Biochemist: A lysine surrounded by hydrophobic binder side chains stands out at this site on 7,8-dihydroneopterin aldolase from Cytophagales.

The target sequence is: MEHTIALEGMEFFAYHGYFKEEQKIGNKYGVDLIVATNFEKAALTDDLDGTINYMELYEIVKQRMAISTKLLEHIGQNIVDDIYKKWEKSTNEVSVTIKKFNPPIGGICTASSITIKQ

The starting minibinder, 67 residues long, is: SDDDFEDIARDLIAKVRENGEANAPRTFLEVLKKFGFDLDYDLDSESDRIKIRYYIGNAAELVRELQ

Predicted structure:
Amino acid sequence: MEHTIALEGMEFFAYHGYFKEEQKIGNKYGVDLIVATNFEKAALTDDLDGTINYMELYEIVKQRMAISTKLLEHIGQNIVDDIYKKWEKSTNEVSVTIKKFNPPIGGICTASSITIKQ
Amino acid sequence: SDDDFEDIARDLIAKVRENGEANAPRTFLEVLKKFGFDLDYDLDSESDRIKIRYYIGNAAELVRELQ
């Protein structure tokens, strides 16, 4: 039986991207995060120590999204690595999706995205 | 710096409003050149005009959030 904690629909204005004008003007980004864990203890005891605090997950995402980075893949991998580093024993899987809205690809496109599931 | 990003966005949106939507692609290139970005976009290219429209939209979003 799998338990998940999710932060869905996070939004950031940030200065990621490969091109200099992109890094200077900025863009809107969306992040979805799902962490597979076992919070049976917290579910039974109402004790925060038995789960992963999603406020701490949000701070990891916020900090990585605040650092201008060329590739969304690199941001995603850093978020995954930070989560495993902090909760190595209790993290069973991390799924992160990062979307760049209105990407400057020269065509009509709502978003480009990457997903890492590890 | 963050101040530079906000200055570009504010100047761009003010100038687009002043010069009119029809001139927005040229206004974009002029403002970015003022801030040191000599971009080689082709204003006759539909592809490049779409890129510019999206960049102007991003700047507008930032300006609204700062208010």

How are the candidates judged?

Structural biologist: Every structure and every shift in binding comes from a model's prediction of the interface, not from measurement. Each candidate changes the parent, meaning the best binder so far, and is compared with it.

Biochemist: What does F37D+K51R do?

Structural biologist: Binder loop residue F37 rests on target K20 and K24, and K51, in helix 3, on target P104 and G106. The modelled interface deteriorates, with no reliable placement of the binder. Aspartate may lose the ring's packing against the lysine stems, but either change could be responsible.

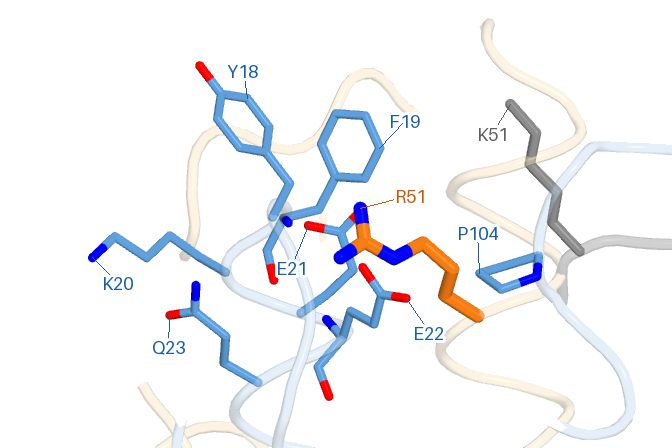
K51R, overlaid on the parent's pose near target E21, E22 and P104, with the old side chain gray, the new one orange and target residues blue. In every panel, a dashed line is a polar contact in that particular model; some don't hold up in repeat predictions, and the text doesn't count them.

Biochemist: And N58I?

Structural biologist: N58, in binder helix 3, touches target F13, G26 and N27 and hydrogen-bonds to the G26 backbone. Predicted binding diminishes sharply. The pose is uncertain, but isoleucine's inability to make that bond is a plausible cause.

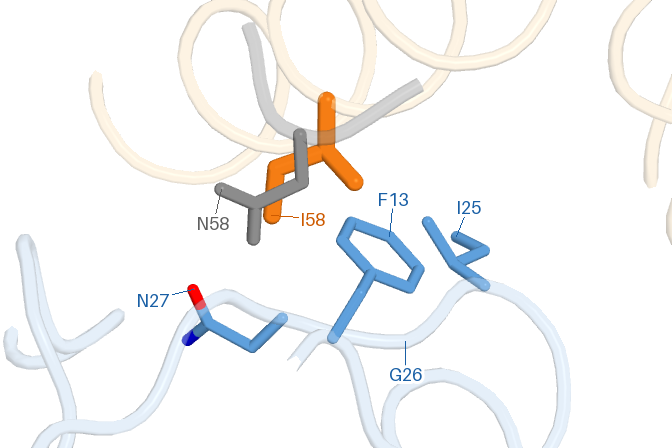
N58I beside target F13, G26 and N27.

Biochemist: What about I8N+S47A?

Structural biologist: I8, in binder helix 1, meets target K24, while S47, in helix 3, hydrogen-bonds to the target's G106 backbone. Predicted binding is essentially unchanged, so the parent stays. Both replacements still touch those partners, suggesting that the serine's bond is dispensable here.

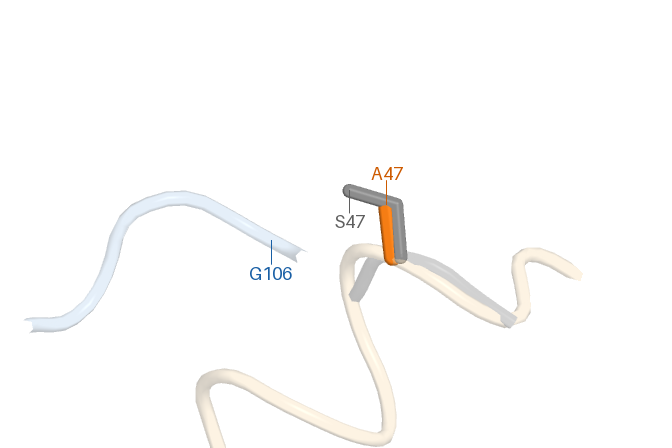
S47A next to target G106.

Biochemist: How does Y55Q+L62W fare?

Structural biologist: On binder helix 3, Y55 nestles among target E21, E22, I25 and P104, and L62 lies against target F13. The modelled interface deteriorates badly, leaving no dependable pose. Lost tyrosine packing or tryptophan's bulk could explain it.

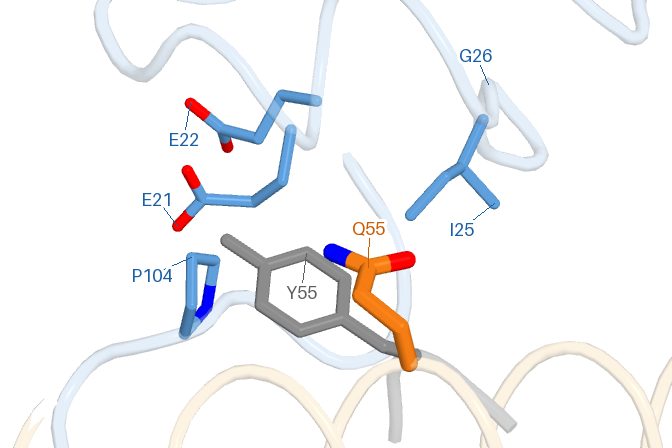
Y55Q among target E21, E22, I25 and P104.

Biochemist: And K51Y+Y55V?

Structural biologist: Both original residues touch target P104, among other neighbors. The pair is predicted to diminish binding greatly. The new contacts are uncertain, though valine may be too short to fill the space left by binder Y55.

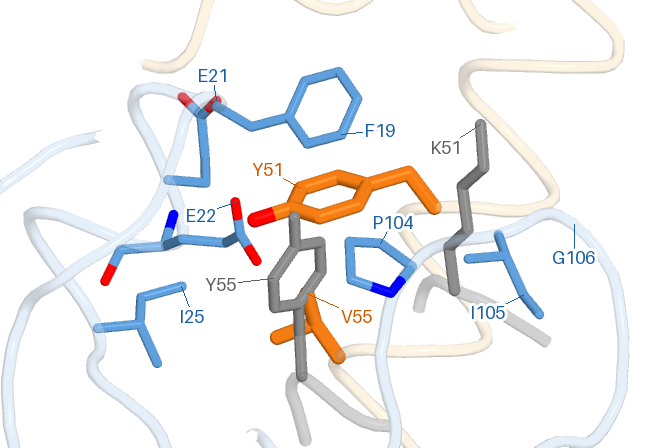
K51Y+Y55V with target E21, I25, P104 and G106.

Biochemist: What happens with F37I+Y55I?

Structural biologist: These binder rings cover the target helix between K20 and I25. The modelled interface deteriorates severely, and no clear pose emerges. Hydrophobicity alone apparently cannot replace at least one of the rings.

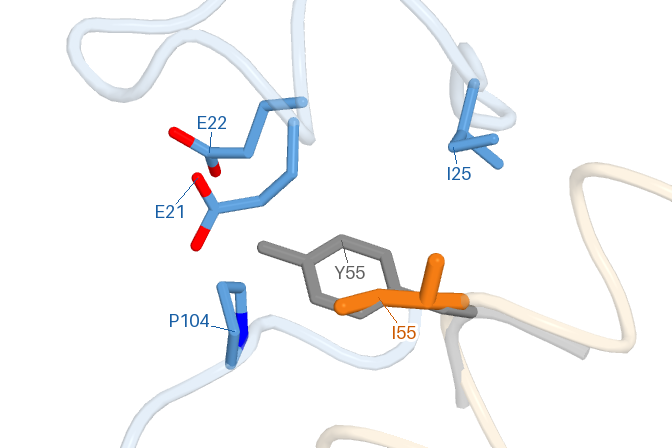
Y55I facing target E21, E22, I25 and P104.

Biochemist: And Y54Q+N58L?

Structural biologist: Y54, in binder helix 3, lies on target N102 and P103 and hydrogen-bonds to the C109 backbone; binder N58 bonds to target G26. Predicted binding falls steeply, and the placement is unreliable. Given N58I, leucine alone could account for this, so glutamine's effect is unclear.

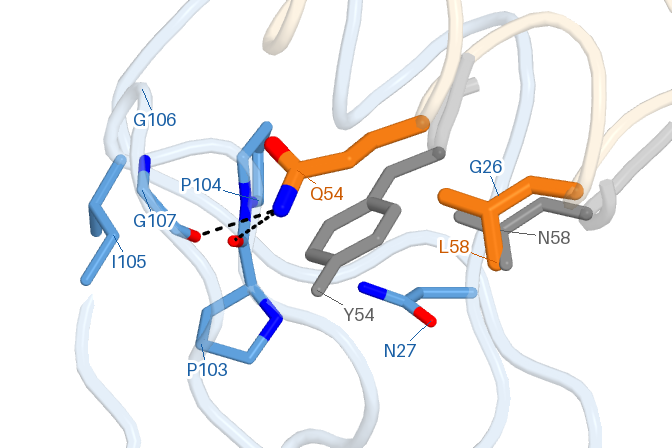
Y54Q+N58L near target G26, N27 and P103 through G107.

Biochemist: What does S47T do?

Structural biologist: It replaces the serine bonded to target G106, and the modelled interface deteriorates. There is no trustworthy pose, but since alanine is tolerated alongside I8N, threonine's branch may crowd the target loop or suit the binder helix poorly.

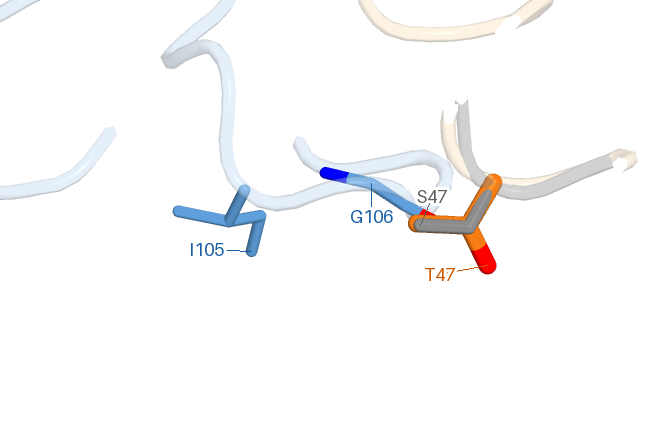
S47T overlaid on the parent's pose, beside target I105 and G106.

Biochemist: And F5R?

Structural biologist: F5, in binder helix 1, leans on target Y15 and K24. The change is predicted to boost binding greatly, and this candidate becomes the parent. Arginine keeps both contacts and hydrogen-bonds to the target's Q23 backbone. Its charge sits near that of target K24, but the lysine gains a salt bridge with binder D4 and a hydrogen bond to the binder's S1 backbone. These polar links probably outweigh the repulsion.

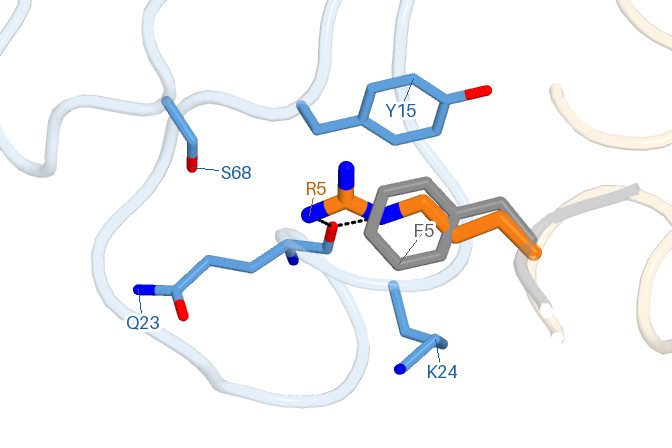
F5R with target Y15, Q23 and K24.

Biochemist: What about L39E?

Structural biologist: Binder loop residue L39 touches target E21. The modelled interface holds about level, and the change is not kept. Glutamate puts like charges close together, which an exposed loop can perhaps accommodate.

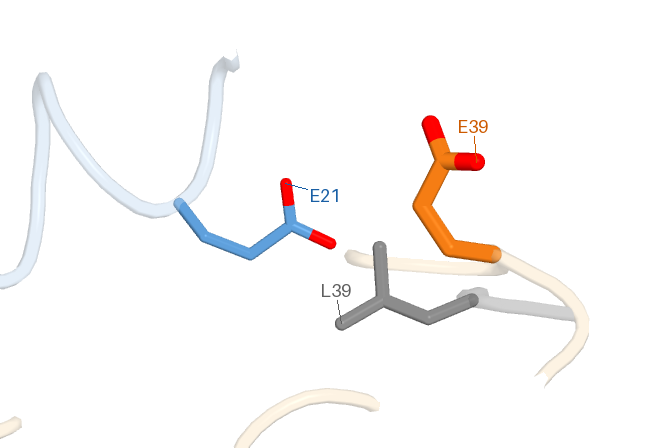
L39E beside target E21.

Biochemist: How does D4Y+Y54L fare?

Structural biologist: D4, in binder helix 1, pairs with target K24, and binder Y54 reaches target N102, P103 and C109. Predicted binding diminishes markedly. The new tyrosine hydrogen-bonds to K24 without a salt bridge, while leucine retains only N102. Either loss may matter.

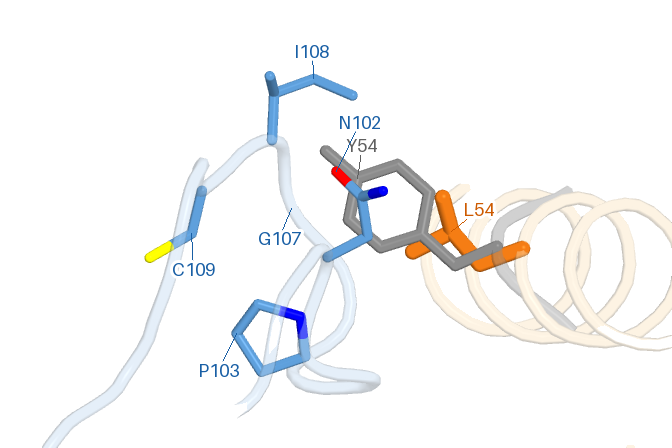
Y54L near target N102, P103 and C109.

Biochemist: And N58V?

Structural biologist: In this parent, N58 hydrogen-bonds to target N27 and the G26 backbone. The modelled interface deteriorates sharply. Valine fits against target F13, I25 and N27, but that packing seems a poor substitute for the bonds.

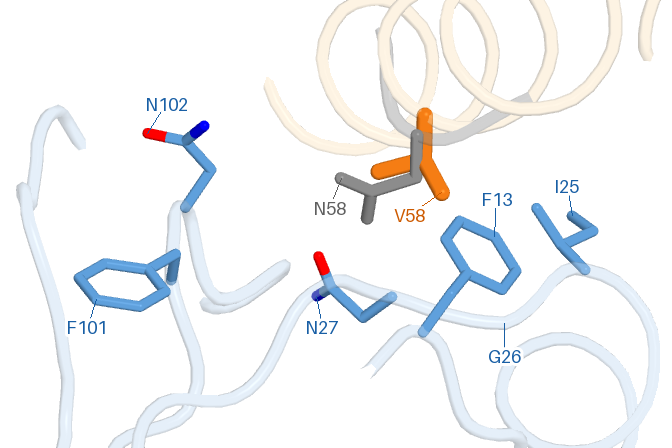
N58V among target F13, I25, G26 and N27.

Biochemist: What does I8W do?

Structural biologist: Binder I8 rests against target K24, and this change is expected to diminish binding. Tryptophan reaches target I25 and bonds to the K24 backbone, but binder S1 and S47 lose their hydrogen bonds to the target. Its bulk may shift the binder.

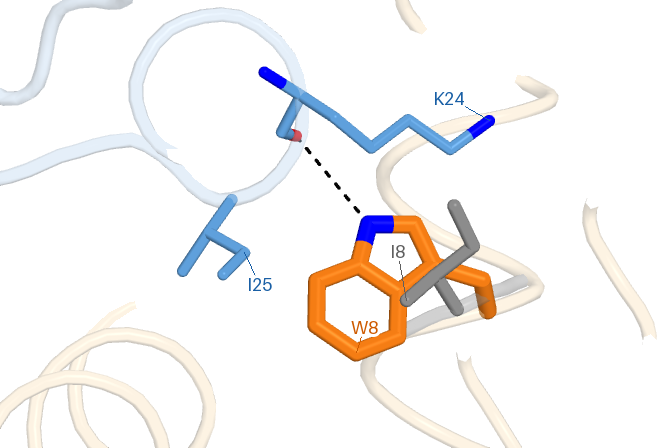
I8W against target K24 and I25.

Biochemist: And R5M+E61D?

Structural biologist: Binder R5 bonds to target Q23, and E61, in helix 3, lies on target F13. The modelled interface deteriorates. Methionine preserves packing but not the hydrogen bond, the shorter aspartate only grazes F13, and binder D4 loses its salt bridge. Both changes may contribute.

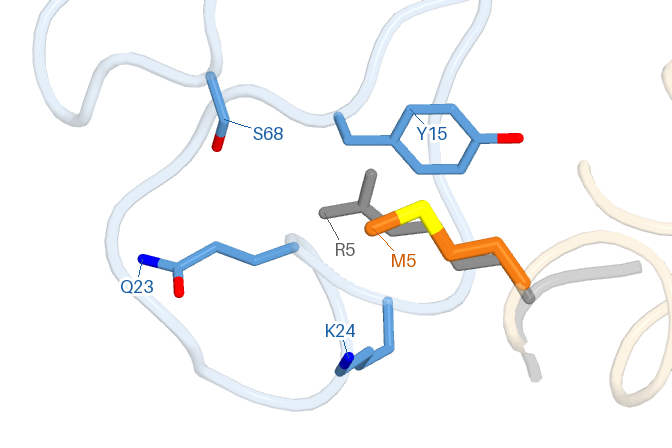
R5M near target Y15, Q23 and K24.

Biochemist: What about R5W?

Structural biologist: This replaces the arginine touching target Y15, Q23 and K24. Predicted binding drops a long way. Tryptophan bonds to the target's K24 and I25 backbone but leaves Y15 and Q23, and binder S1, D4 and I8 lose contacts with K24. The ring seems to disrupt the arrangement around that lysine.

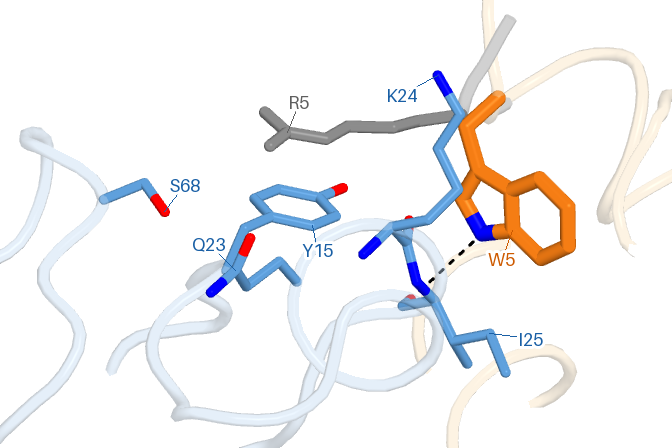
R5W with target Y15, Q23, K24 and I25.

Biochemist: And N58W?

Structural biologist: The asparagine bonded to target G26 and N27 gives way to a large ring. The modelled interface deteriorates severely, with no convincing pose. Lost hydrogen bonds are again the likely cause, perhaps compounded by crowding.

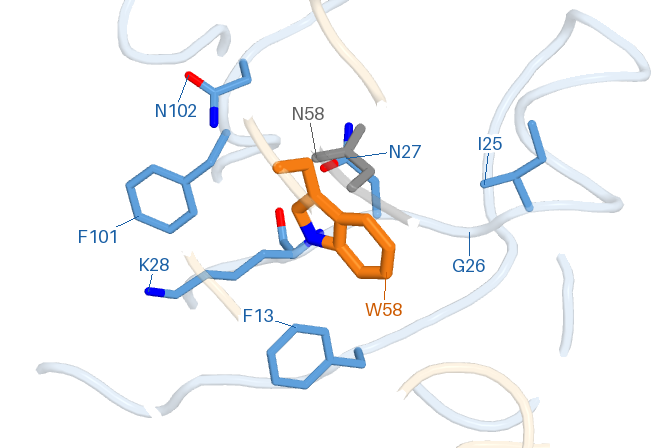
N58W beside target F13, G26, N27 and N102.

Biochemist: What happens with Y54Q+E65R?

Structural biologist: Binder Y54 contacts target N102, P103 and C109, while E65, near the end of helix 3, only brushes target F13. The modelled interface improves, making this candidate the parent. Q54 touches target N102 and P104 and hydrogen-bonds to the backbone of P103, I105, G106 and G107. Binder R65 lies on F13 and forms a salt bridge with target E11, and binder N58 gains bonds to N102. An amide both donates and accepts hydrogen bonds, which probably suits this loop, but the credit cannot be divided between the changes.

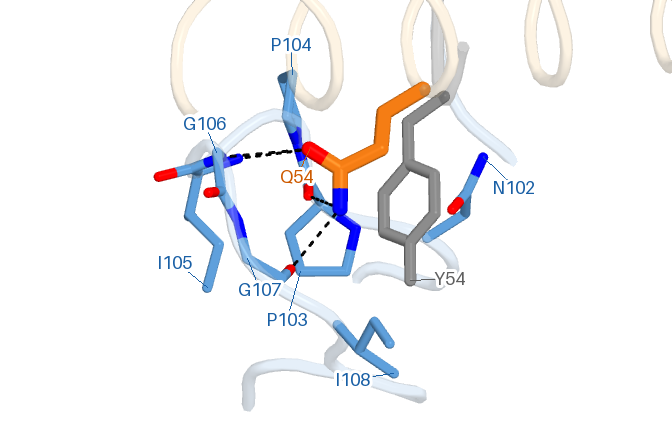
Y54Q along the target loop from N102 to G107.

Biochemist: And Q54T+Y55F?

Structural biologist: Binder Q54 bonds along that loop, and Y55 sits among target E21, E22, I25 and P104. Predicted binding diminishes. Phenylalanine keeps the same neighbors, whereas threonine loses the bonds to the loop backbone, so its short reach is the likelier cause.

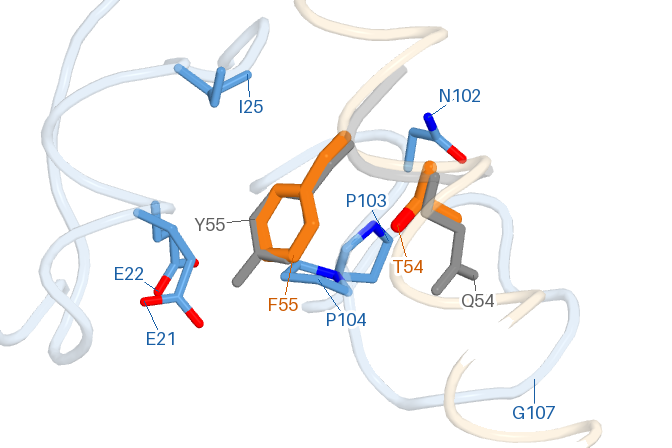
Q54T+Y55F with target E21, I25, N102 and P104.

Biochemist: What about Y41H+Q54V?

Structural biologist: Binder loop residue Y41 hydrogen-bonds to target E21, and Q54 to the target's loop backbone. The modelled interface deteriorates. Histidine maintains the E21 bond, while valine touches target N102 and P104 without hydrogen bonds. That points to position 54 again, without isolating it.

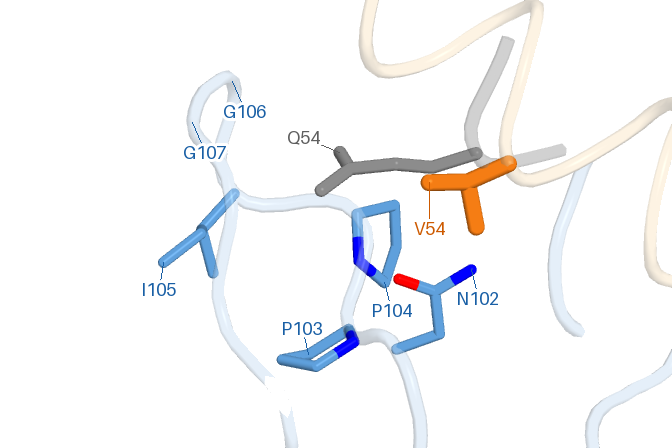
Q54V near target N102, P104 and G106.

Biochemist: Which candidate comes out best overall?

Structural biologist: The one carrying F5R+Y54Q+E65R, whose interface is confidently modelled and predicted to be far better than the starting one.

Its sequence is: SDDDREDIARDLIAKVRENGEANAPRTFLEVLKKFGFDLDYDLDSESDRIKIRQYIGNAAELVRRLQ

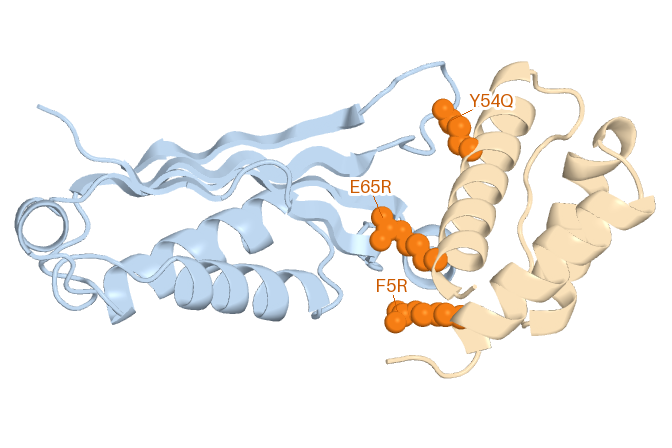
The final complex, with the target pale blue, the binder pale orange and the side chains of F5R+Y54Q+E65R as orange spheres.

Biochemist: So what does this target want from a binder?

Structural biologist: The predictions favor polar side chains that reach the target's backbone, arranged around aromatic packing. The clearest evidence comes from single changes at binder positions 5 and 58. Arginine at 5 offers a long stem for target Y15 and K24, plus a hydrogen bond to Q23. Asparagine at 58 supplies hydrogen bonds near target G26, N27 and N102, where isoleucine, valine and tryptophan all fare much worse.

Paired changes give less certain support to glutamine at binder position 54 for the target's proline- and glycine-rich loop, arginine at 65 for target E11, aspartate at 4 for target K24, and aromatic rings at 37 and 55 against the target helix.

The predictions disfavor tryptophan at binder positions 5 and 8, threonine at 47 and, more tentatively, short or aliphatic side chains at 54. Above all, they argue against trading the hydrogen bonds at 5 and 58 for hydrophobic contact.